Student: One aspartate on a target helix meets both a tyrosine and an arginine from the binder. What are these proteins?

The target, an archaeal YhbY family RNA-binding protein: MVDKTTRKEIITSLGPETPSVIIGRNGLTQAVVDEIASQLKKKGAIKISLHPSIEHRDSFVETLCKSTDAELVDLRGRKAILYRKR

The starting nanobody: QVQLVESGGGLVQAGGSLRLSCAASGSDDFINEMGWYRQAPGKQREVVATSVYRGKKDYADSVKGRFTISRDNDKNTVDLQMNNLKPEDTADYYCRAEVITPSGRPLDYWGQGTQVTVSS

Structure prediction before any mutation:
């Protein structure tokens, strides 16, 4: 579980940034999941964007967090910030 | 549409081993969770073991230490190695896959089942 101070720092840092991974119309693929997992392992936190065709955003993000061992820090519109504690 | 085909069931004496295999085909959609469930005559279907893509594996308490789930993401297969089998493991074993559509909707698919019979 990410603590409140760390959560606020991540949101402040990544909130204004452009997403480092853009998820396209094909949704979750092994390649996308593997890339996100790799970036989380290296960076700890990343920002991603979701293609407009992704309509079930809650289940989509939940699946992604489970498969990357991450937790959701922020979800606003089509932008999500994920965090993986080292 | 995803098809799941199980194999590896059969008759085995108590203390023996079997390896079940399940292959998923028919779609390129992301398969998040795969797992094995079982149903003995007159009982409800119960979870045996599950594996999330790159994530957690979970086991029913009754099989911990005896069964091992493994997954091959290149082949979209999930296997169940069953060691030290007991008569109470006798059941139909079913493969399940949770598939995530491109729009993010989860769908469940089930195999037709493979029978495991453990004699004393």
């Amino acid at each position: 579980m990410v603590d409140k101070t760390t959560r606020k720092e991540i949101i402040t840092s990544l909130g204004p940034e452009t997403p480092s991974v853009i998820i396209g119309r094909n949704g979750l693929t092994q390649a996308v999941v593997d890339e996100i997992a790799s970036q989380l392992k290296k960076k700890g936190a990343i920002k991603i964007s979701l293609h407009p065709s992704i309509e079930h955003r809650d289940s989509f993000v939940e699946t992604l967090c489970k498969s990357t061992d991450a937790e959701l820090v922020d979800l606003r519109g089509r932008k999500a910030i994920l965090y993986r504690k080292r | 549409q995803v098809q799941l085909v199980e194999s590896g069931g059969g008759l085995v004496q108590a203390g023996g081993s079997l390896r079940l295999s399940c292959a998923a085909s028919g779609s390129d959609d992301f398969i998040n969770e795969m797992g094995w469930y079982r149903q003995a005559p007159g009982k409800q279907r119960e979870v045996v073991a599950t594996s999330v893509y790159r994530g957690k594996k979970d086991y029913a308490d009754s099989v911990k230490g005896r069964f091992t789930i493994s997954r091959d993401n290149d082949k979209n297969t999930v296997d169940l190695q069953m060691n030290n089998l007991k008569p109470e493991d006798t059941a139909d074993y079913y493969c399940r896959a949770e598939v995530i559509t491109p729009s993010g909707r989860p769908l469940d698919y089930w195999g037709q089942g493979t029978q495991v019979t453990v004699s004393s």

Tutor: That is target Asp34, numbering sequentially along each chain. It hydrogen-bonds to binder Tyr53 and forms a salt bridge with binder Arg54, both in CDR2. CDR1 lies against the target's helices, while CDR3 reaches its loops. All structures and outcomes here are predictions, untested by experiment. Each round changes the parent, the best design so far.

Student: What does N32L do in CDR1?

Tutor: It ranks higher and becomes the parent. Asparagine rested on target Thr63, while leucine also reaches Lys66, whose long carbon stem probably suits a nonpolar neighbor. The gain comes despite lost CDR3 hydrogen bonds to target His56 and Ser59.

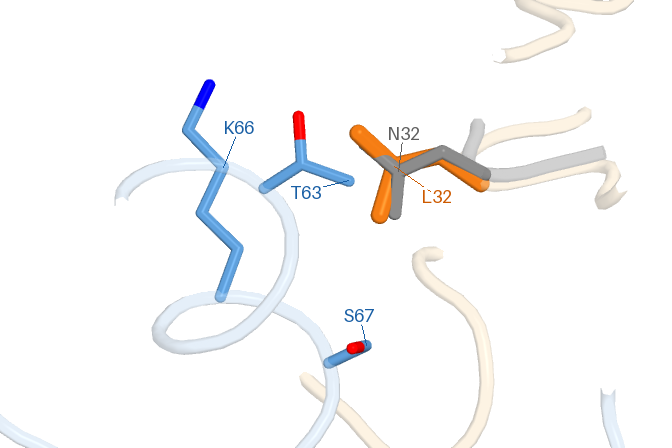
N32L beside target Thr63, Lys66 and Ser67, with the old side chain gray, the new one orange and target residues blue. Each close-up shows one of several predicted models, with close polar atoms joined by dashes; some don't hold up in repeat predictions, and the text doesn't count them.

Student: And L32D?

Tutor: It ranks far lower, and the model cannot place the binder reliably. Aspartate might seem a partner for target Lys66, but putting a charge where leucine lay against Thr63 and Lys66 probably costs too much in displaced water.

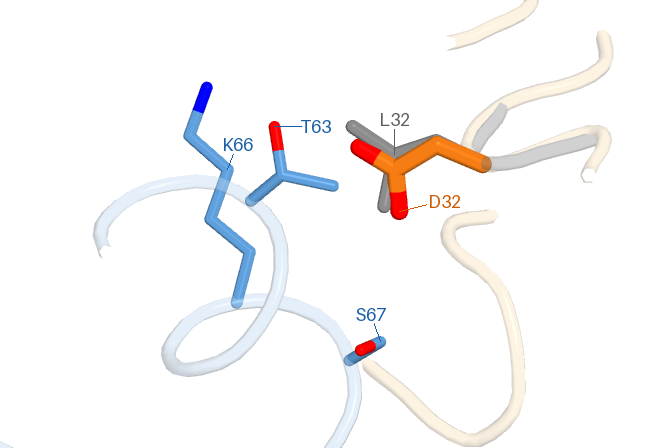
L32D laid onto the parent's pose, near target Thr63, Lys66 and Ser67.

Student: What about D58E in CDR2?

Tutor: The ranking is essentially unchanged, so Asp58 stays. Neither acid makes lasting contact with the target, and the small contact shifts elsewhere bring no net benefit.

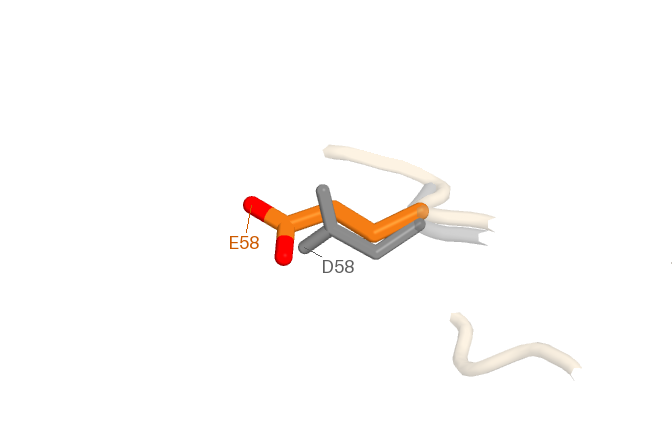
D58E, with no target residue close enough to draw.

Student: How does S103L fare in CDR3?

Tutor: It underperforms in silico. Serine sits against target Glu55, their backbones hydrogen-bonded. Leucine gives that up and leans on target Ser53 instead, suggesting that bulk disturbs the close approach of the two loops.

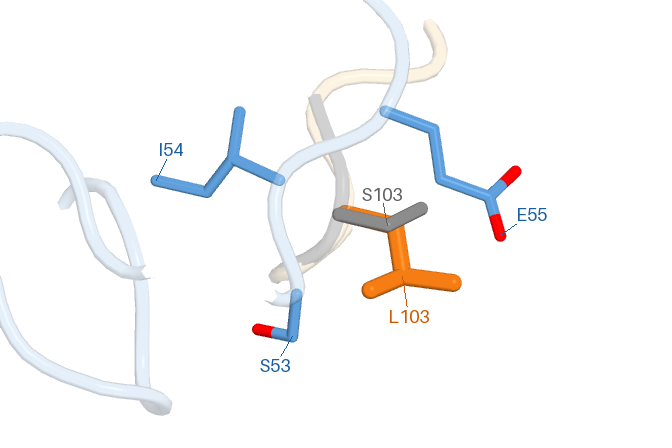
S103L near target Ser53, Ile54 and Glu55.

Student: What happens with Y53A in CDR2?

Tutor: The modelled interface deteriorates sharply, leaving no dependable pose. Tyrosine covers target Gln30, Val33 and Ser67 while hydrogen-bonding to Asp34. Alanine's methyl group can presumably do neither job.

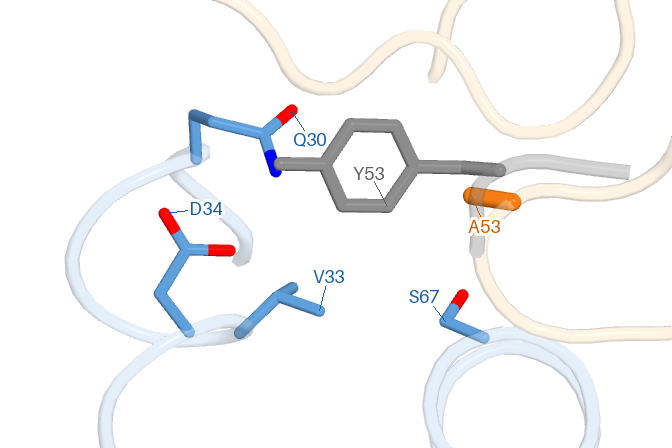
Y53A with target Gln30, Val33, Asp34 and Ser67.

Student: And F30I in CDR1?

Tutor: It scores far below the parent, with the binder's placement uncertain. Phenylalanine spreads across target Leu28, Thr29, Gln30, Val33 and Ser67. Isoleucine is also hydrophobic, so the loss probably reflects shape: a short, branched chain cannot replace a broad ring.

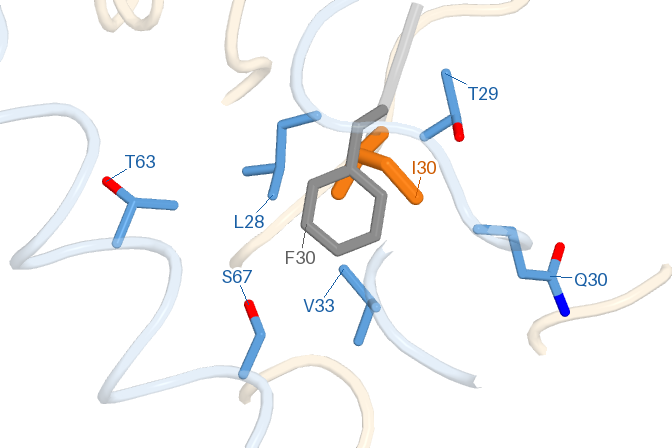
F30I among target Leu28, Thr29, Gln30, Val33, Thr63 and Ser67.

Student: What does Y53S give?

Tutor: It is expected to reduce affinity greatly. Serine hydrogen-bonds to target Gln30, but loses tyrosine's packing and its bond to Asp34. Binder Leu32 and Arg54 find extra contacts, while framework Asn73 and CDR3 Ser103 lose their hydrogen bonds. A hydroxyl alone seems insufficient.

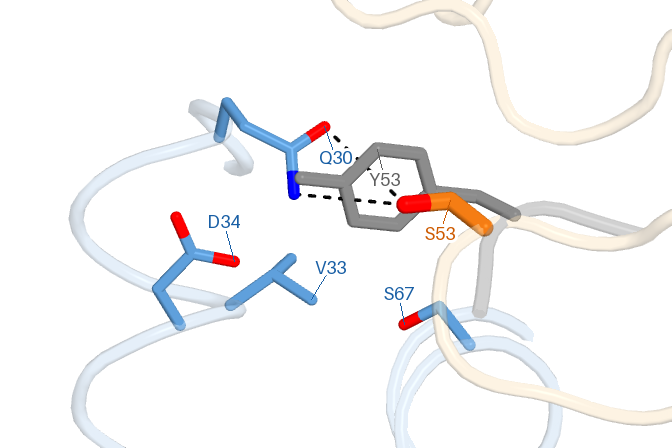
Y53S beside target Gln30, Val33, Asp34 and Ser67.

Student: How about Y53R?

Tutor: It ranks far lower, and no trustworthy complex emerges. Arginine could in principle pair with target Asp34, but a flexible, charged chain is probably a poor cover for Val33, where the ring lay.

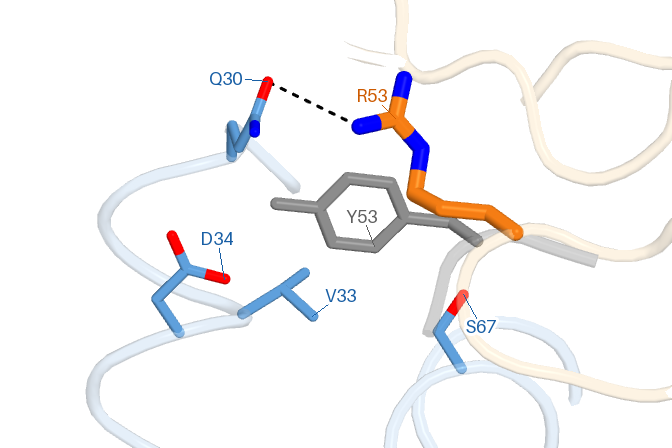
Y53R near target Gln30, Val33, Asp34 and Ser67.

Student: What about R105I in CDR3?

Tutor: It scores below the parent. Arginine has no persistent target contact in this parent, whereas isoleucine rests on target His56, though binder Ser103 stops packing against Glu55. These contacts do not clearly explain the drop.

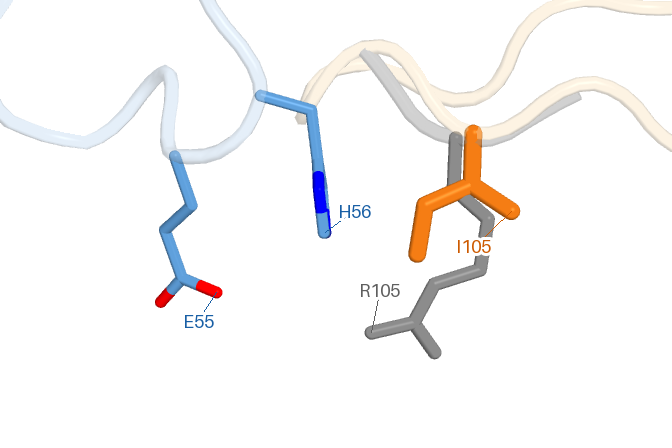
R105I beside target Glu55 and His56.

Student: And Y53G?

Tutor: It underperforms badly in silico, without a credible pose. Glycine leaves no side chain to cover target Val33 or reach Asp34, and may also loosen CDR2.

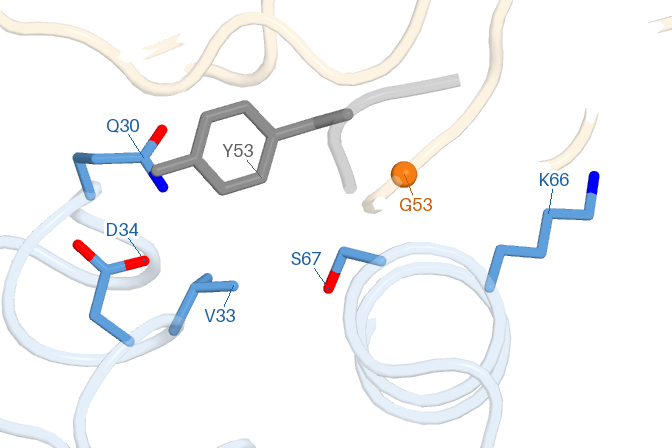
Y53G with target Gln30, Val33, Asp34, Lys66 and Ser67.

Student: What comes of L32R?

Tutor: The modelled interface deteriorates. Arginine trades leucine's contacts with target Thr63 and Lys66 for one with Ser67, and binder Asn73 and Ser103 lose their hydrogen bonds to target Gln30 and Glu55. Its length, and a positive charge near Lys66, may both be unwelcome.

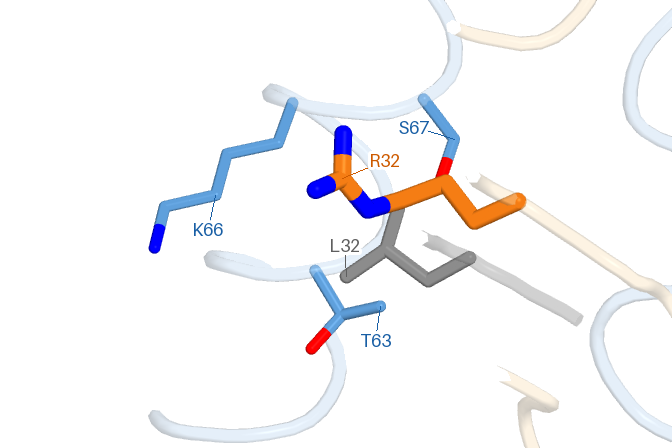
L32R near target Thr63, Lys66 and Ser67.

Student: How does R54Q do in CDR2?

Tutor: It scores level with the parent, so Arg54 stays. The salt bridge to target Asp34 becomes a hydrogen bond, contact with Ala37 disappears, and binder Leu32 picks up target Ser67. A neutral donor apparently serves about as well as a charged one.

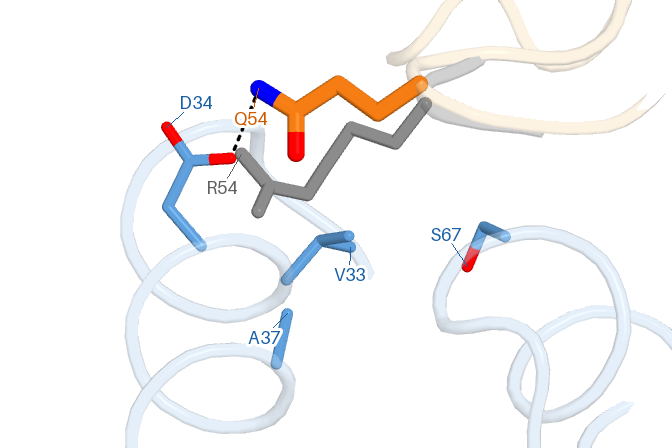
R54Q with target Val33, Asp34, Ala37 and Ser67.

Student: What about F30Y?

Tutor: It outperforms the parent in silico and replaces it. The ring still covers target Leu28, Thr29, Gln30 and Val33, and packing against Ser67 becomes a hydrogen bond. Binder Tyr53 also gains a backbone hydrogen bond with that serine. The likely advantage is keeping the ring's shape while satisfying a polar group at its edge.

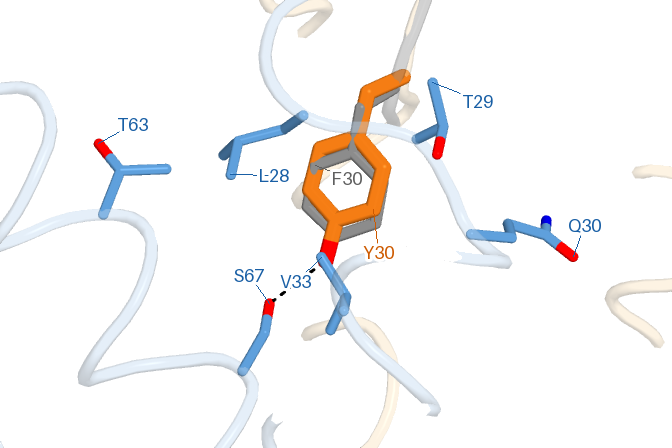
F30Y among target Leu28, Thr29, Gln30, Val33, Thr63 and Ser67.

Student: And S103Y?

Tutor: It ranks far lower, with no reliable binding pose. Serine's backbone pairing with target Glu55 brings the chains close together, probably too close to accommodate a tyrosine.

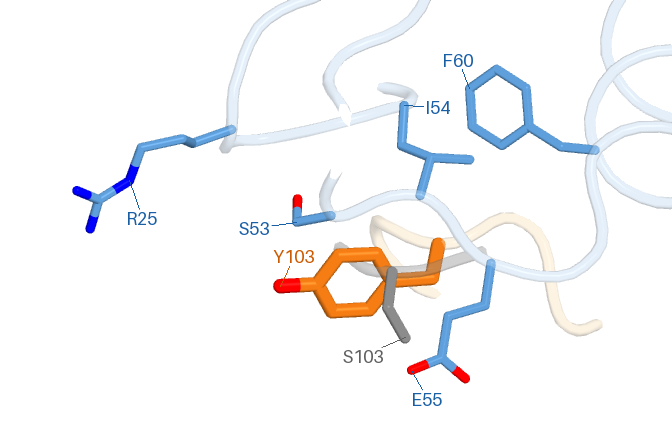
S103Y near target Arg25, Ser53, Ile54, Glu55 and Phe60.

Student: What does P102H do in CDR3?

Tutor: Predicted affinity hardly moves, and proline is kept. Both residues rest on target Asn26, and contacts elsewhere are both gained and lost. Proline's rigidity does not appear essential.

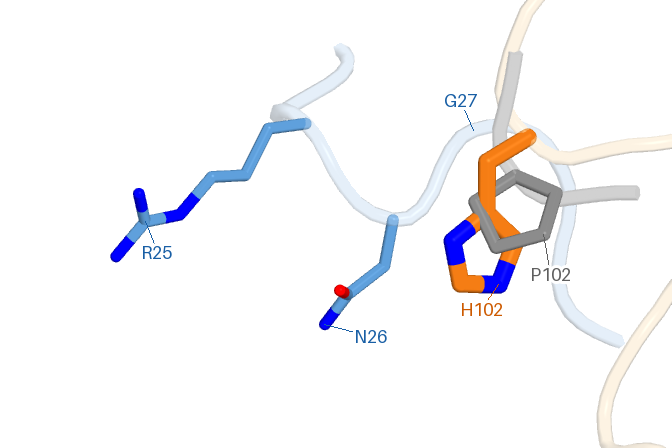
P102H beside target Arg25, Asn26 and Gly27.

Student: How does I100L fare in that loop?

Tutor: The modelled interface improves, making this the new parent. Isoleucine touched only target Thr63, while leucine also reaches Leu28 and Phe60. Branching farther from the backbone probably lets it enter this hydrophobic patch. Among other shifts, binder Ser103 regains its backbone bond with target His56.

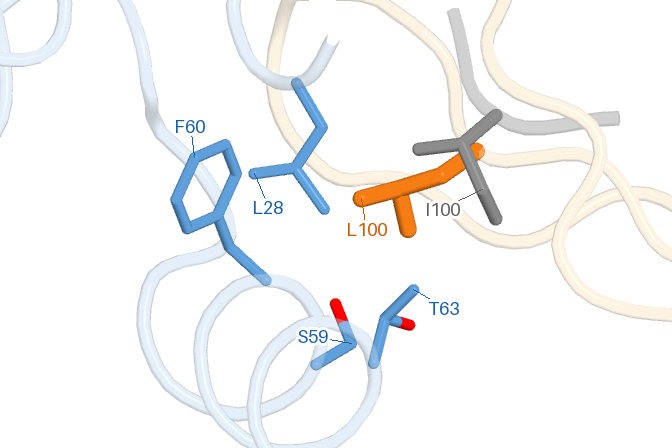
I100L with target Leu28, Ser59, Phe60 and Thr63.

Student: What about S103H?

Tutor: It scores below the parent. Histidine keeps serine's backbone bonds to target Glu55 and His56 and adds a hydrogen bond to the backbone of target Ser53, so the contacts do not account for the loss. Bulk may again carry a cost.

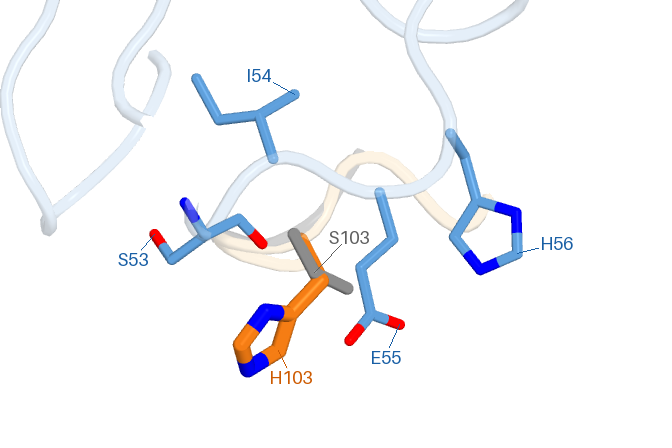
S103H near target Ser53, Ile54, Glu55 and His56.

Student: And Y53L?

Tutor: It is expected to reduce affinity substantially. Leucine only grazes target Gln30 and Ser67, giving up tyrosine's hold on Val33 and Asp34. Binder Tyr30 and Asn73 lose target Gln30, and binder Arg54 loses Ala37, suggesting that the ring also seats its neighbors.

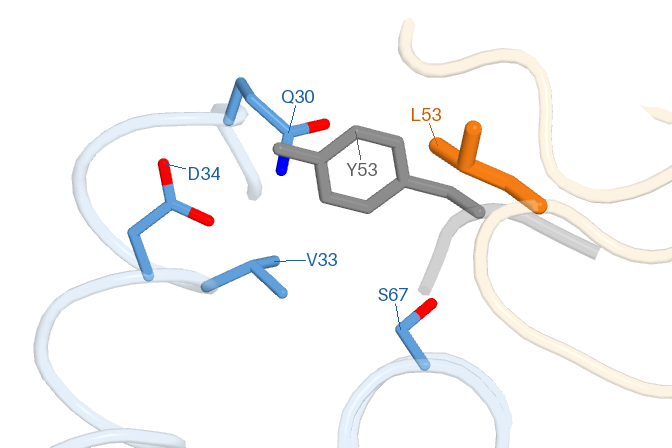
Y53L beside target Gln30, Val33, Asp34 and Ser67.

Student: What happens with L32T?

Tutor: It ranks about even, so leucine stays. Threonine keeps target Thr63 but releases Lys66, which forms a salt bridge with binder Glu98. That pairing may offset the lost packing.

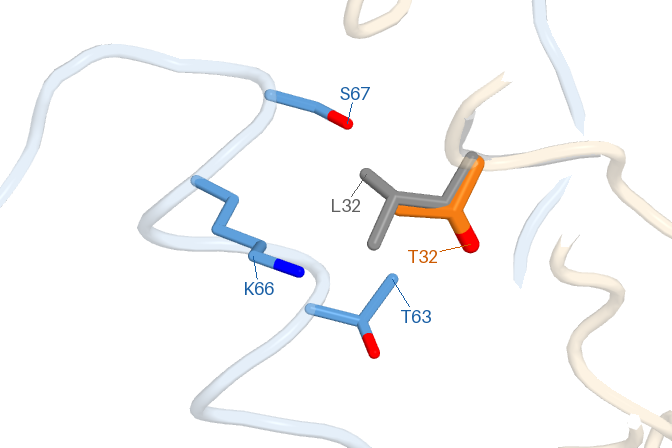
L32T near target Thr63, Lys66 and Ser67.

Student: Which design ranks highest overall?

Tutor: The one carrying F30Y+N32L+I100L, which scores far above the start and has a confidently predicted interface.

Its sequence: QVQLVESGGGLVQAGGSLRLSCAASGSDDYILEMGWYRQAPGKQREVVATSVYRGKKDYADSVKGRFTISRDNDKNTVDLQMNNLKPEDTADYYCRAEVLTPSGRPLDYWGQGTQVTVSS

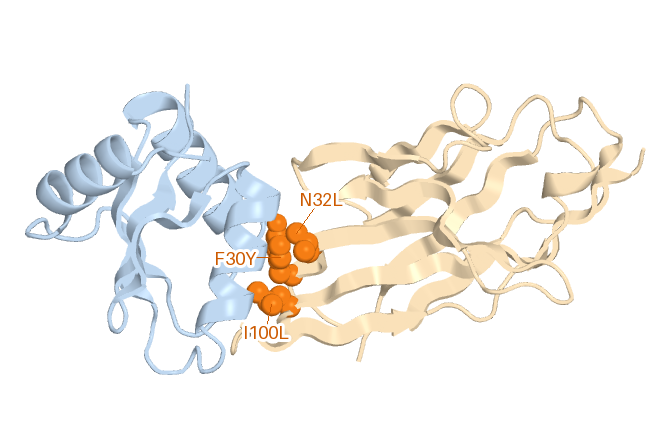
The whole final complex, with the target pale blue, the binder pale orange and side chains differing from the start as orange spheres.

Student: So what does this target want from a binder?

Tutor: The predictions favor tyrosines at binder positions 30 and 53, covering the surface around target Val33 and hydrogen-bonding to Ser67 and Asp34, respectively. They favor leucine at binder 100, reaching target Leu28 and Phe60, and an uncharged leucine or threonine at binder 32, against target Thr63. Binder 103 does best as a small serine, its backbone paired with target Glu55 and His56. Binder 54 accepts arginine or glutamine as a donor to target Asp34, and positions 58 and 102 tolerate the substitutions tried. The changes to avoid, by these predictions, are removing either aromatic ring, adding charge at 32, enlarging 103 and putting isoleucine at 105.